# Reviewing mutations in a nanobody against ribonuclease VapC

The target is a bacterial ribonuclease, VapC.

Target sequence: MNVVDTSGWLAYFAGEPNAKHFAPALQTPQELVVPTVTLYEVFKVVLRESSESAALQAVAAMQKGTVVDLSPKLALAASKLSLQHALPMADAIILATAQAFEATLWTQDAHFKGLDGVKYVVKK

Starting nanobody, numbered sequentially along its chain: QVQLQESGGGLVQAGGSLRLSCAASGSTLSDHWMGWYRQAPGKQRELLASIASIDFIFYADSVKDRFTISRDNAKNTVYLQINSLKPEDTAVYYCNSIRFLPGGGALDYWGQGTQVTVSS

Computed backbone of the complex, before any changes:
Amino acid sequence: MNVVDTSGWLAYFAGEPNAKHFAPALQTPQELVVPTVTLYEVFKVVLRESSESAALQAVAAMQKGTVVDLSPKLALAASKLSLQHALPMADAIILATAQAFEATLWTQDAHFKGLDGVKYVVKK
Amino acid sequence: QVQLQESGGGLVQAGGSLRLSCAASGSTLSDHWMGWYRQAPGKQRELLASIASIDFIFYADSVKDRFTISRDNAKNTVYLQINSLKPEDTAVYYCNSIRFLPGGGALDYWGQGTQVTVSS
């Protein structure tokens, strides 16, 4: 199972240098878990930087994976991870979701560097 | 610059089918995301289907199982097969092309639209 954070999705959409590192997880949608907060973040960034049509198509593509909402159980787990690792709220929710599914978290966000179950690449 | 031209619309009886085409000129669409939208009078434009690659095809719930998007890269053309048409499918159908850019932003192109009218 795989989770890709917002940074990985945006790198993949734009064909950034690290896109090839995220491609294996994104090209296996049956094993892909998508936290709803990642839909929010991608939609917001693309809406701000481009257009509603681009934002709609971005989140449409993300729905090829299994979308997972923030449950009470995940919210509590995310709160503990946020304090434990000094993570912003969205990052903590994404990590908690990945851990609940025993998924690998793929990211280029340095907040996740060195954490268990995370595949981190330096943004180039 | 990319220019998009839709075709294949028209008047059709309920239960009928049409094949819409979106031909692109100017640049190749191989790294573009293609979408089909529609807008009925007095309604907002809605996304119906999109294709980024063979693995990333999306359909809106309202048209799922009735509509099929496909791409022919050799002809630089995207198609929308629209089956089992209902009067509520009456709208102008638009083709859209998106290219996401490294560092942020996207290039966003629209066709002029093709009218689909479904009679009962």

All structures and binding outcomes here are computed predictions, and none comes from an experiment.

## Round 1: Phe58 to Met

The binder's Phe58, in CDR2, rests against target Ala60. With Met in its place, predicted binding drops, and the starting design remains the parent sequence. Met58 still meets Ala60 and also reaches target Lys64, but binder Ala106 loses its backbone hydrogen bond to target Ser50. A flexible chain may cover this helix surface less well than a flat ring.

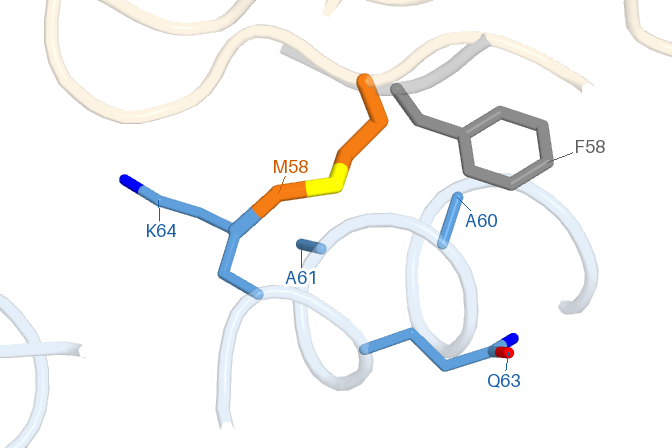
Phe58 to Met near target Ala60 and Lys64, with the old side chain gray, the new one orange and target residues blue. These views use one predicted model apiece and draw its polar contacts as dashes; the text goes by what most predictions agree on, which may be fewer bonds.

## Round 2: Asn96 to Asp and Ile98 to Ala

In CDR3, Asn96 hydrogen-bonds to target Gln57, and Ile98 lies against target Ala54. With both mutations, the binder is predicted to hold the target far less firmly, so neither is kept. Asp96 retains the hydrogen bond, but Ala98 only grazes Gln57, and binder Leu47 loses contact with that residue. Lost hydrophobic bulk or a partly buried charge could be responsible; this round cannot separate them.

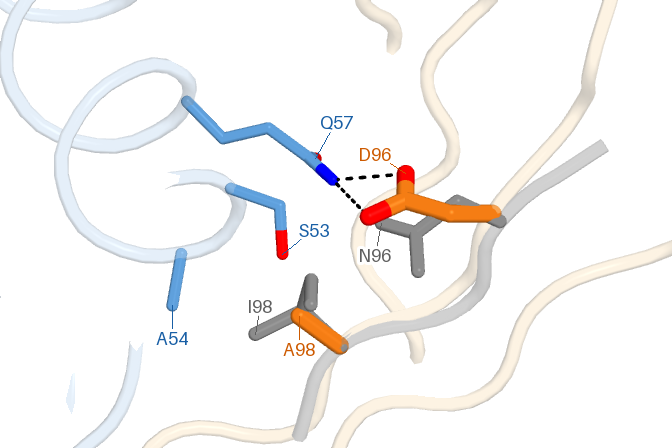
Asn96 to Asp and Ile98 to Ala beside target Ser53, Ala54 and Gln57.

## Round 3: Asp55 to Glu

Asp55 in CDR2 makes only glancing contact with target Lys64. The Glu variant shows essentially unchanged predicted binding and is not adopted. The longer side chain reaches target Gln27, and binder Gly103 gains a backbone hydrogen bond to target Glu16. Position 55 probably sits too far out on the rim for the extra length to matter.

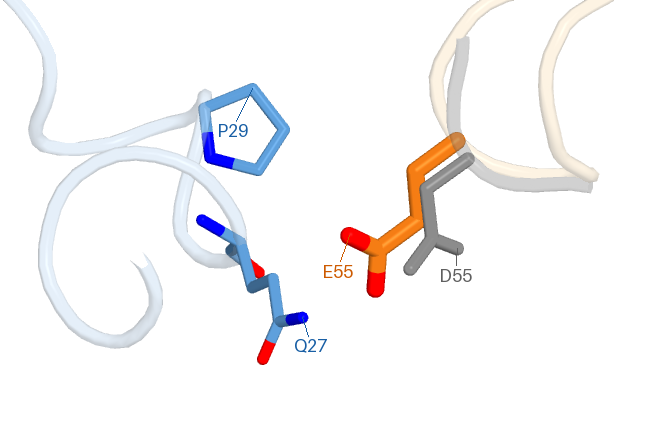
Asp55 to Glu near target Gln27 and Pro29.

## Round 4: Ala106 to Gln

Ala106 in CDR3 hydrogen-bonds through its backbone to target Ser50. When it becomes Gln, predicted binding gets much worse, and Ala stays. The variant has no reliable docked arrangement from which to read contacts. A plausible explanation is that a backbone lying so close to the target leaves little room for a longer side chain.

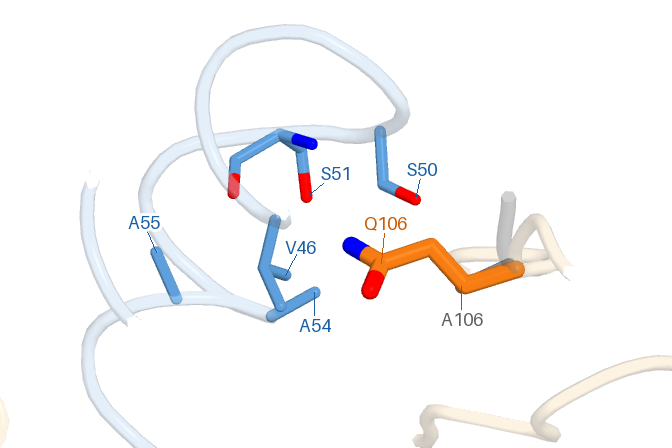
Ala106 to Gln, with the variant laid onto the earlier design's pose near target Val46, Ser50 and Ala54.

## Round 5: Phe56 to Tyr

Phe56 in CDR2 sits against target Leu26 and Ala61. The Tyr variant's modelled grip is tighter than before, and it becomes the parent sequence. Tyr56 keeps the Ala61 contact, leans on target Lys64 and hydrogen-bonds to the backbone of Leu26. The likely advantage is that the ring still covers nonpolar surface while the added hydroxyl finds a polar partner.

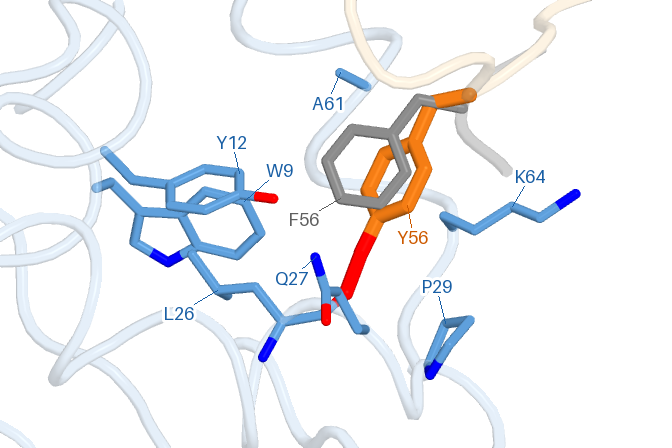
Phe56 to Tyr among target Leu26, Ala61 and Lys64.

## Round 6: Gly103 to Arg

Gly103 in CDR3 brushes target Glu16, Val45 and Glu49. Given Arg here, predicted binding stays level, and the parent sequence is unchanged. Arg103 skims the same residues and target Lys123 without forming a salt bridge. Nearby glutamates seem insufficient to reward a positive charge that pairs with none of them.

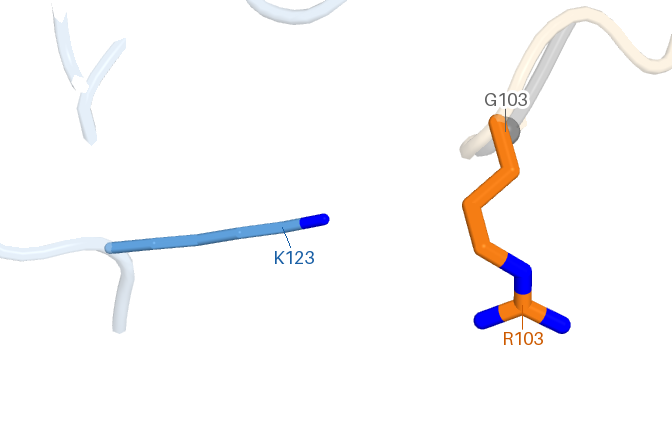
Gly103 to Arg beside target Lys123.

## Round 7: Gly104 to Leu

The neighboring Gly104 lies lightly against target Leu10, Val45, Val46, Glu49 and Ser50. With Leu, the binder is expected to hold the target much less firmly, so Gly is retained.

Leu104 settles on target Leu10 and Ala14, and binder Ile98 gains contact with target Ser53. However, binder Phe100 loses target Ala58, while Pro102 loses target Ala14 and Glu16. The added bulk appears to displace the loop, which may also depend on glycine's backbone freedom.

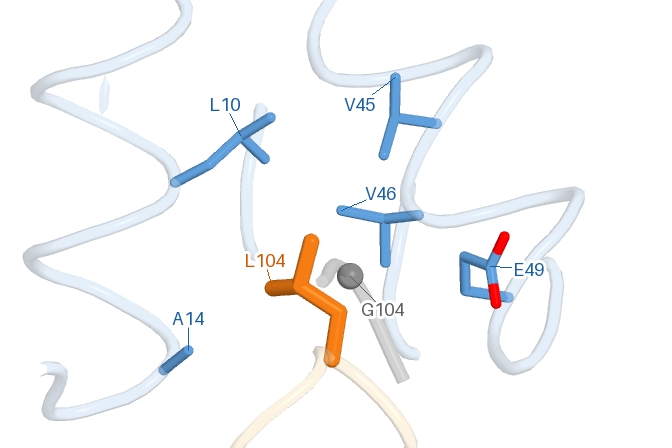
Gly104 to Leu among target Leu10, Ala14, Val45 and Val46.

## Round 8: Gly103 to Tyr

Gly103, still only brushing target Glu16, Val45 and Glu49, now becomes Tyr. The variant shows about the same computed binding and is set aside.

Tyr103 lies on Glu16, bonds to it through its own backbone, and hydrogen-bonds to the backbone of target Lys124. Elsewhere, binder Ile98 trades target Gln57 for Ser53, Phe100 trades target Ala58 for Ala14, and Pro102 loses Ala14. Gains and losses may cancel. Taken with the Arg result, this suggests that position 103 has room for large side chains but profits little from them.

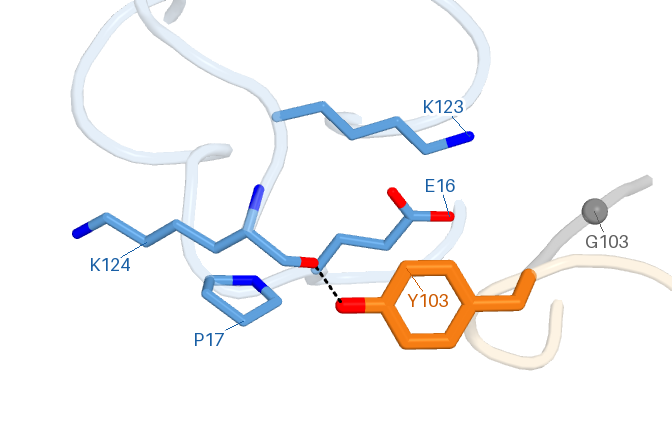
Gly103 to Tyr near target Glu16, Lys123 and Lys124.

## Round 9: Gly105 to Arg

Gly105 in CDR3 just grazes target Glu49 and Ser50. When it changes to Arg, predicted binding gets better, and the mutation joins Tyr56 in the parent sequence. Arg105 touches the same residues just as lightly, so the contacts do not explain the gain. Longer-range attraction to Glu49 or a less flexible loop might contribute.

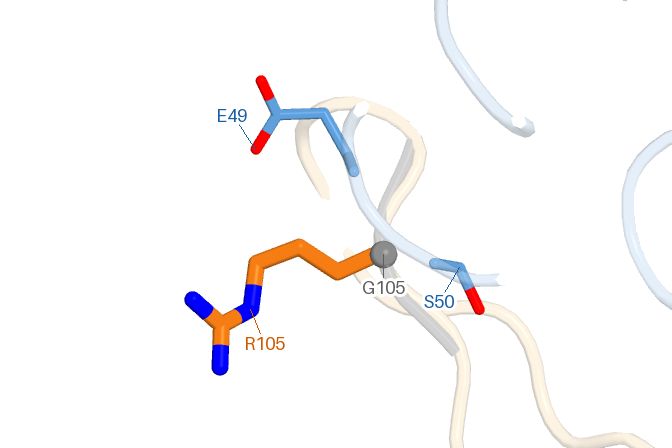
Gly105 to Arg beside target Glu49 and Ser50.

## Round 10: Gly35 to Ala and Phe100 to Glu

Gly35 in CDR1 is in faint contact with target Gln57, while Phe100 in CDR3 nestles among target Phe13, Val46, Ala54 and Ala58. The double variant's predicted grip is far looser than before, and both mutations are discarded. No trustworthy pose emerges. A carboxylate should be poorly suited to that hydrophobic patch, but Ala35 could also crowd Gln57, so neither mutation can take the blame alone.

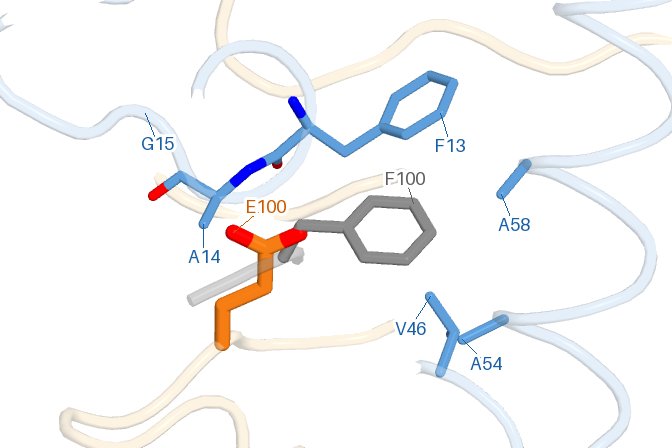
Phe100 to Glu near target Phe13, Val46, Ala54 and Ala58.

## Round 11: Phe100 to Leu

Here Phe100 alone changes, at the same patch of target Phe13, Val46, Ala54 and Ala58. Given Leu, predicted binding drops sharply, and Phe stays. Leu100 keeps contact only with Phe13. Hydrophobicity alone is apparently not enough: the broad ring seems necessary to span the gap between the target's helices.

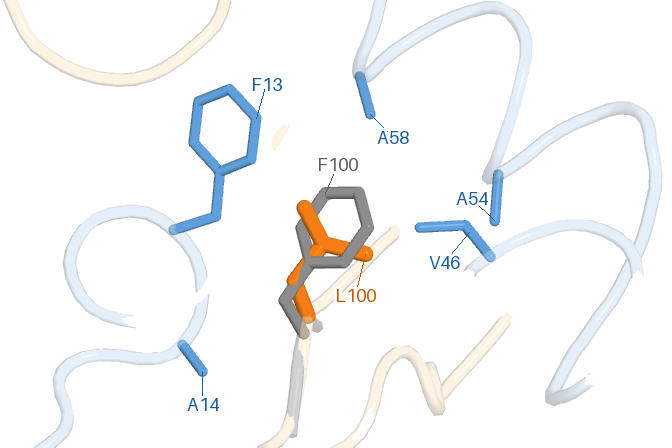
Phe100 to Leu against target Phe13, Val46, Ala54 and Ala58.

## Round 12: Trp33 to Met

Trp33 in CDR1 covers target Phe13, Gln57, Ala58 and Ala61. With Met, the modelled binder holds the target about as firmly, and the parent sequence keeps Trp. Met33 retains all but Ala58. Binder Tyr56 gains target Trp9, while binder Ser50 and Ile98 lose Gln57. A long nonpolar chain can seemingly do most of the ring's work here.

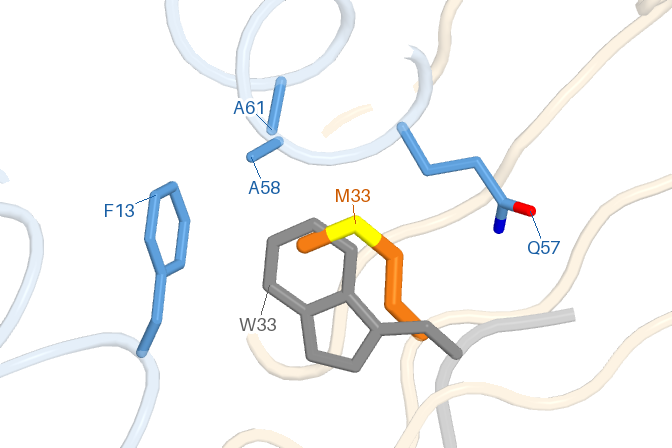
Trp33 to Met against target Phe13, Gln57, Ala58 and Ala61.

## Round 13: Ile54 to Asp and Pro102 to Arg

Ile54 in CDR2 touches target Tyr12, and Pro102 in CDR3 rests on target Ala14 and Glu16. The double variant shows better predicted binding, and both mutations enter the parent sequence.

Asp54 hydrogen-bonds to Tyr12 and forms a salt bridge with target Lys64. Arg102 lies along Glu16, forms a salt bridge with it, and hydrogen-bonds to the backbone of target Lys124. Binder Tyr56 gives up its hydrogen bond to target Leu26. Matching charges at the edges of the site probably outweigh that loss, though each mutation's share is unknown.

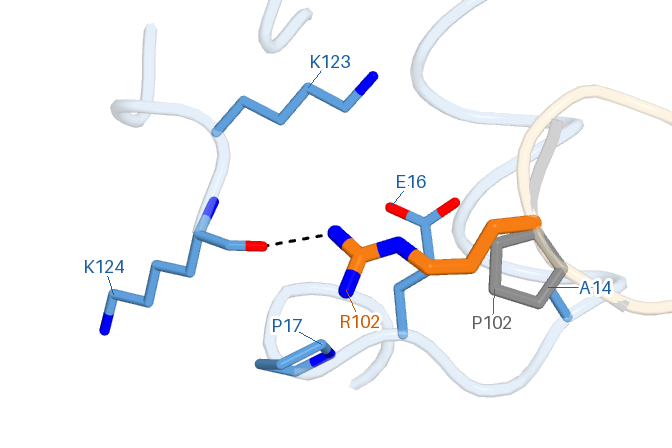
Pro102 to Arg near target Ala14, Glu16 and Lys124.

## Round 14: Phe58 to Tyr

Binder Phe58 still rests against target Ala60. When it becomes Tyr, predicted binding stays where it was, and Phe is retained. Tyr58 makes the same contact, and its hydroxyl finds no partner. Together with the poorer prediction for Met, this suggests that the ring is what counts.

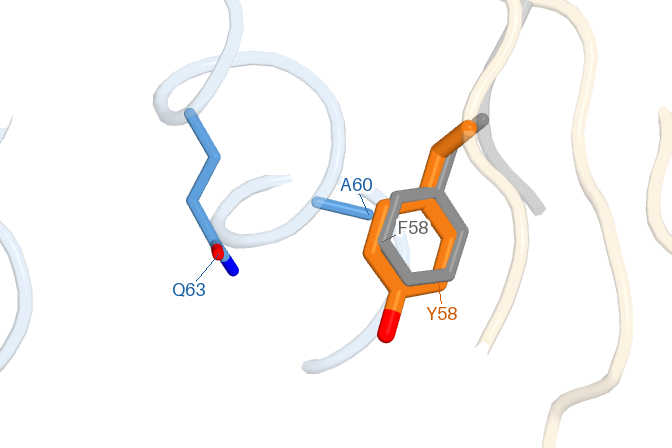
Phe58 to Tyr beside target Ala60 and Gln63.

## Round 15: Gly35 to Tyr

Gly35 in CDR1, barely in reach of target Gln57, now changes on its own. The Tyr variant's computed grip is much looser than before, so Gly stays.

Tyr35 presses on Gln57 and hydrogen-bonds to its backbone. Meanwhile, binder Trp33 loses target Ala58, Leu47 loses Gln57, and Tyr37 loses its hydrogen bond to the backbone of target Ser53. The ring probably wedges into space the target helix needs.

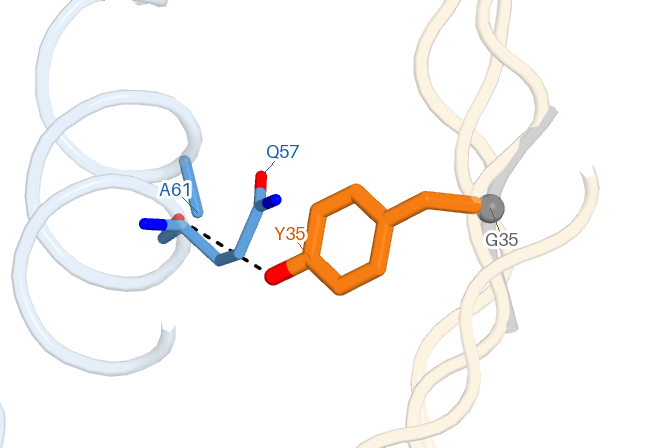
Gly35 to Tyr near target Gln57 and Ala61, with the old binder laid onto the new pose.

## The final design

The best design comes from round 13 and carries Ile54 to Asp, Phe56 to Tyr, Pro102 to Arg and Gly105 to Arg. It is predicted to bind far better than the starting nanobody, with a confidently modelled interface.

Final sequence: QVQLQESGGGLVQAGGSLRLSCAASGSTLSDHWMGWYRQAPGKQRELLASIASDDYIFYADSVKDRFTISRDNAKNTVYLQINSLKPEDTAVYYCNSIRFLRGGRALDYWGQGTQVTVSS

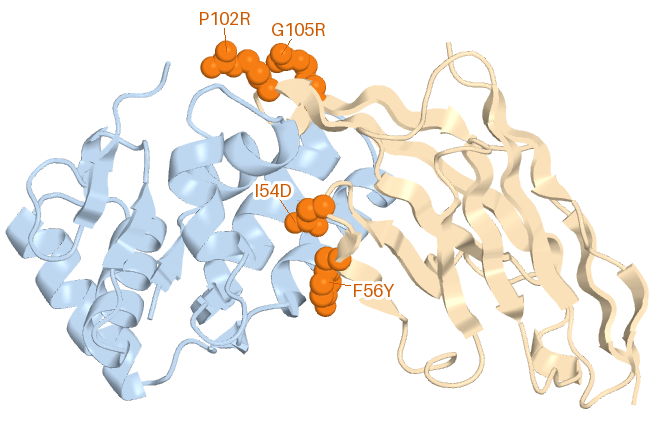
The final complex, with the target pale blue, the binder pale orange and the side chains that differ from the start as orange spheres.

## What this target wants from a binder

The predictions favor a binder that closely covers the target helix from Ser53 to Lys64. Binder Trp33, Tyr37, Leu47, Ser50 and Ile98 surround target Gln57, while Tyr37, Asp108 and Trp110 hold target Ser53. Most of these positions were never varied alone, so their roles rest on modelled contacts.

Among the side chains tried, the predictions favor Phe at binder position 100, against target Phe13, Val46, Ala54 and Ala58. They prefer an aromatic ring at binder 58 and Tyr at 56, and accept Trp or Met at 33. At the edges, they favor Asp54 facing target Tyr12 and Lys64 together with Arg102 facing target Glu16, and also Arg105 near target Glu49. Binder positions 55 and 103 tolerate the changes tried without benefit.

The changes to avoid are added bulk at binder Gly35, Gly104 or Ala106, loss of the Phe100 ring, and the pairing of Asp96 with Ala98. A new contact is a poor guide by itself: in these predictions, a side chain that gains one while displacing its neighbors can leave binding much weaker.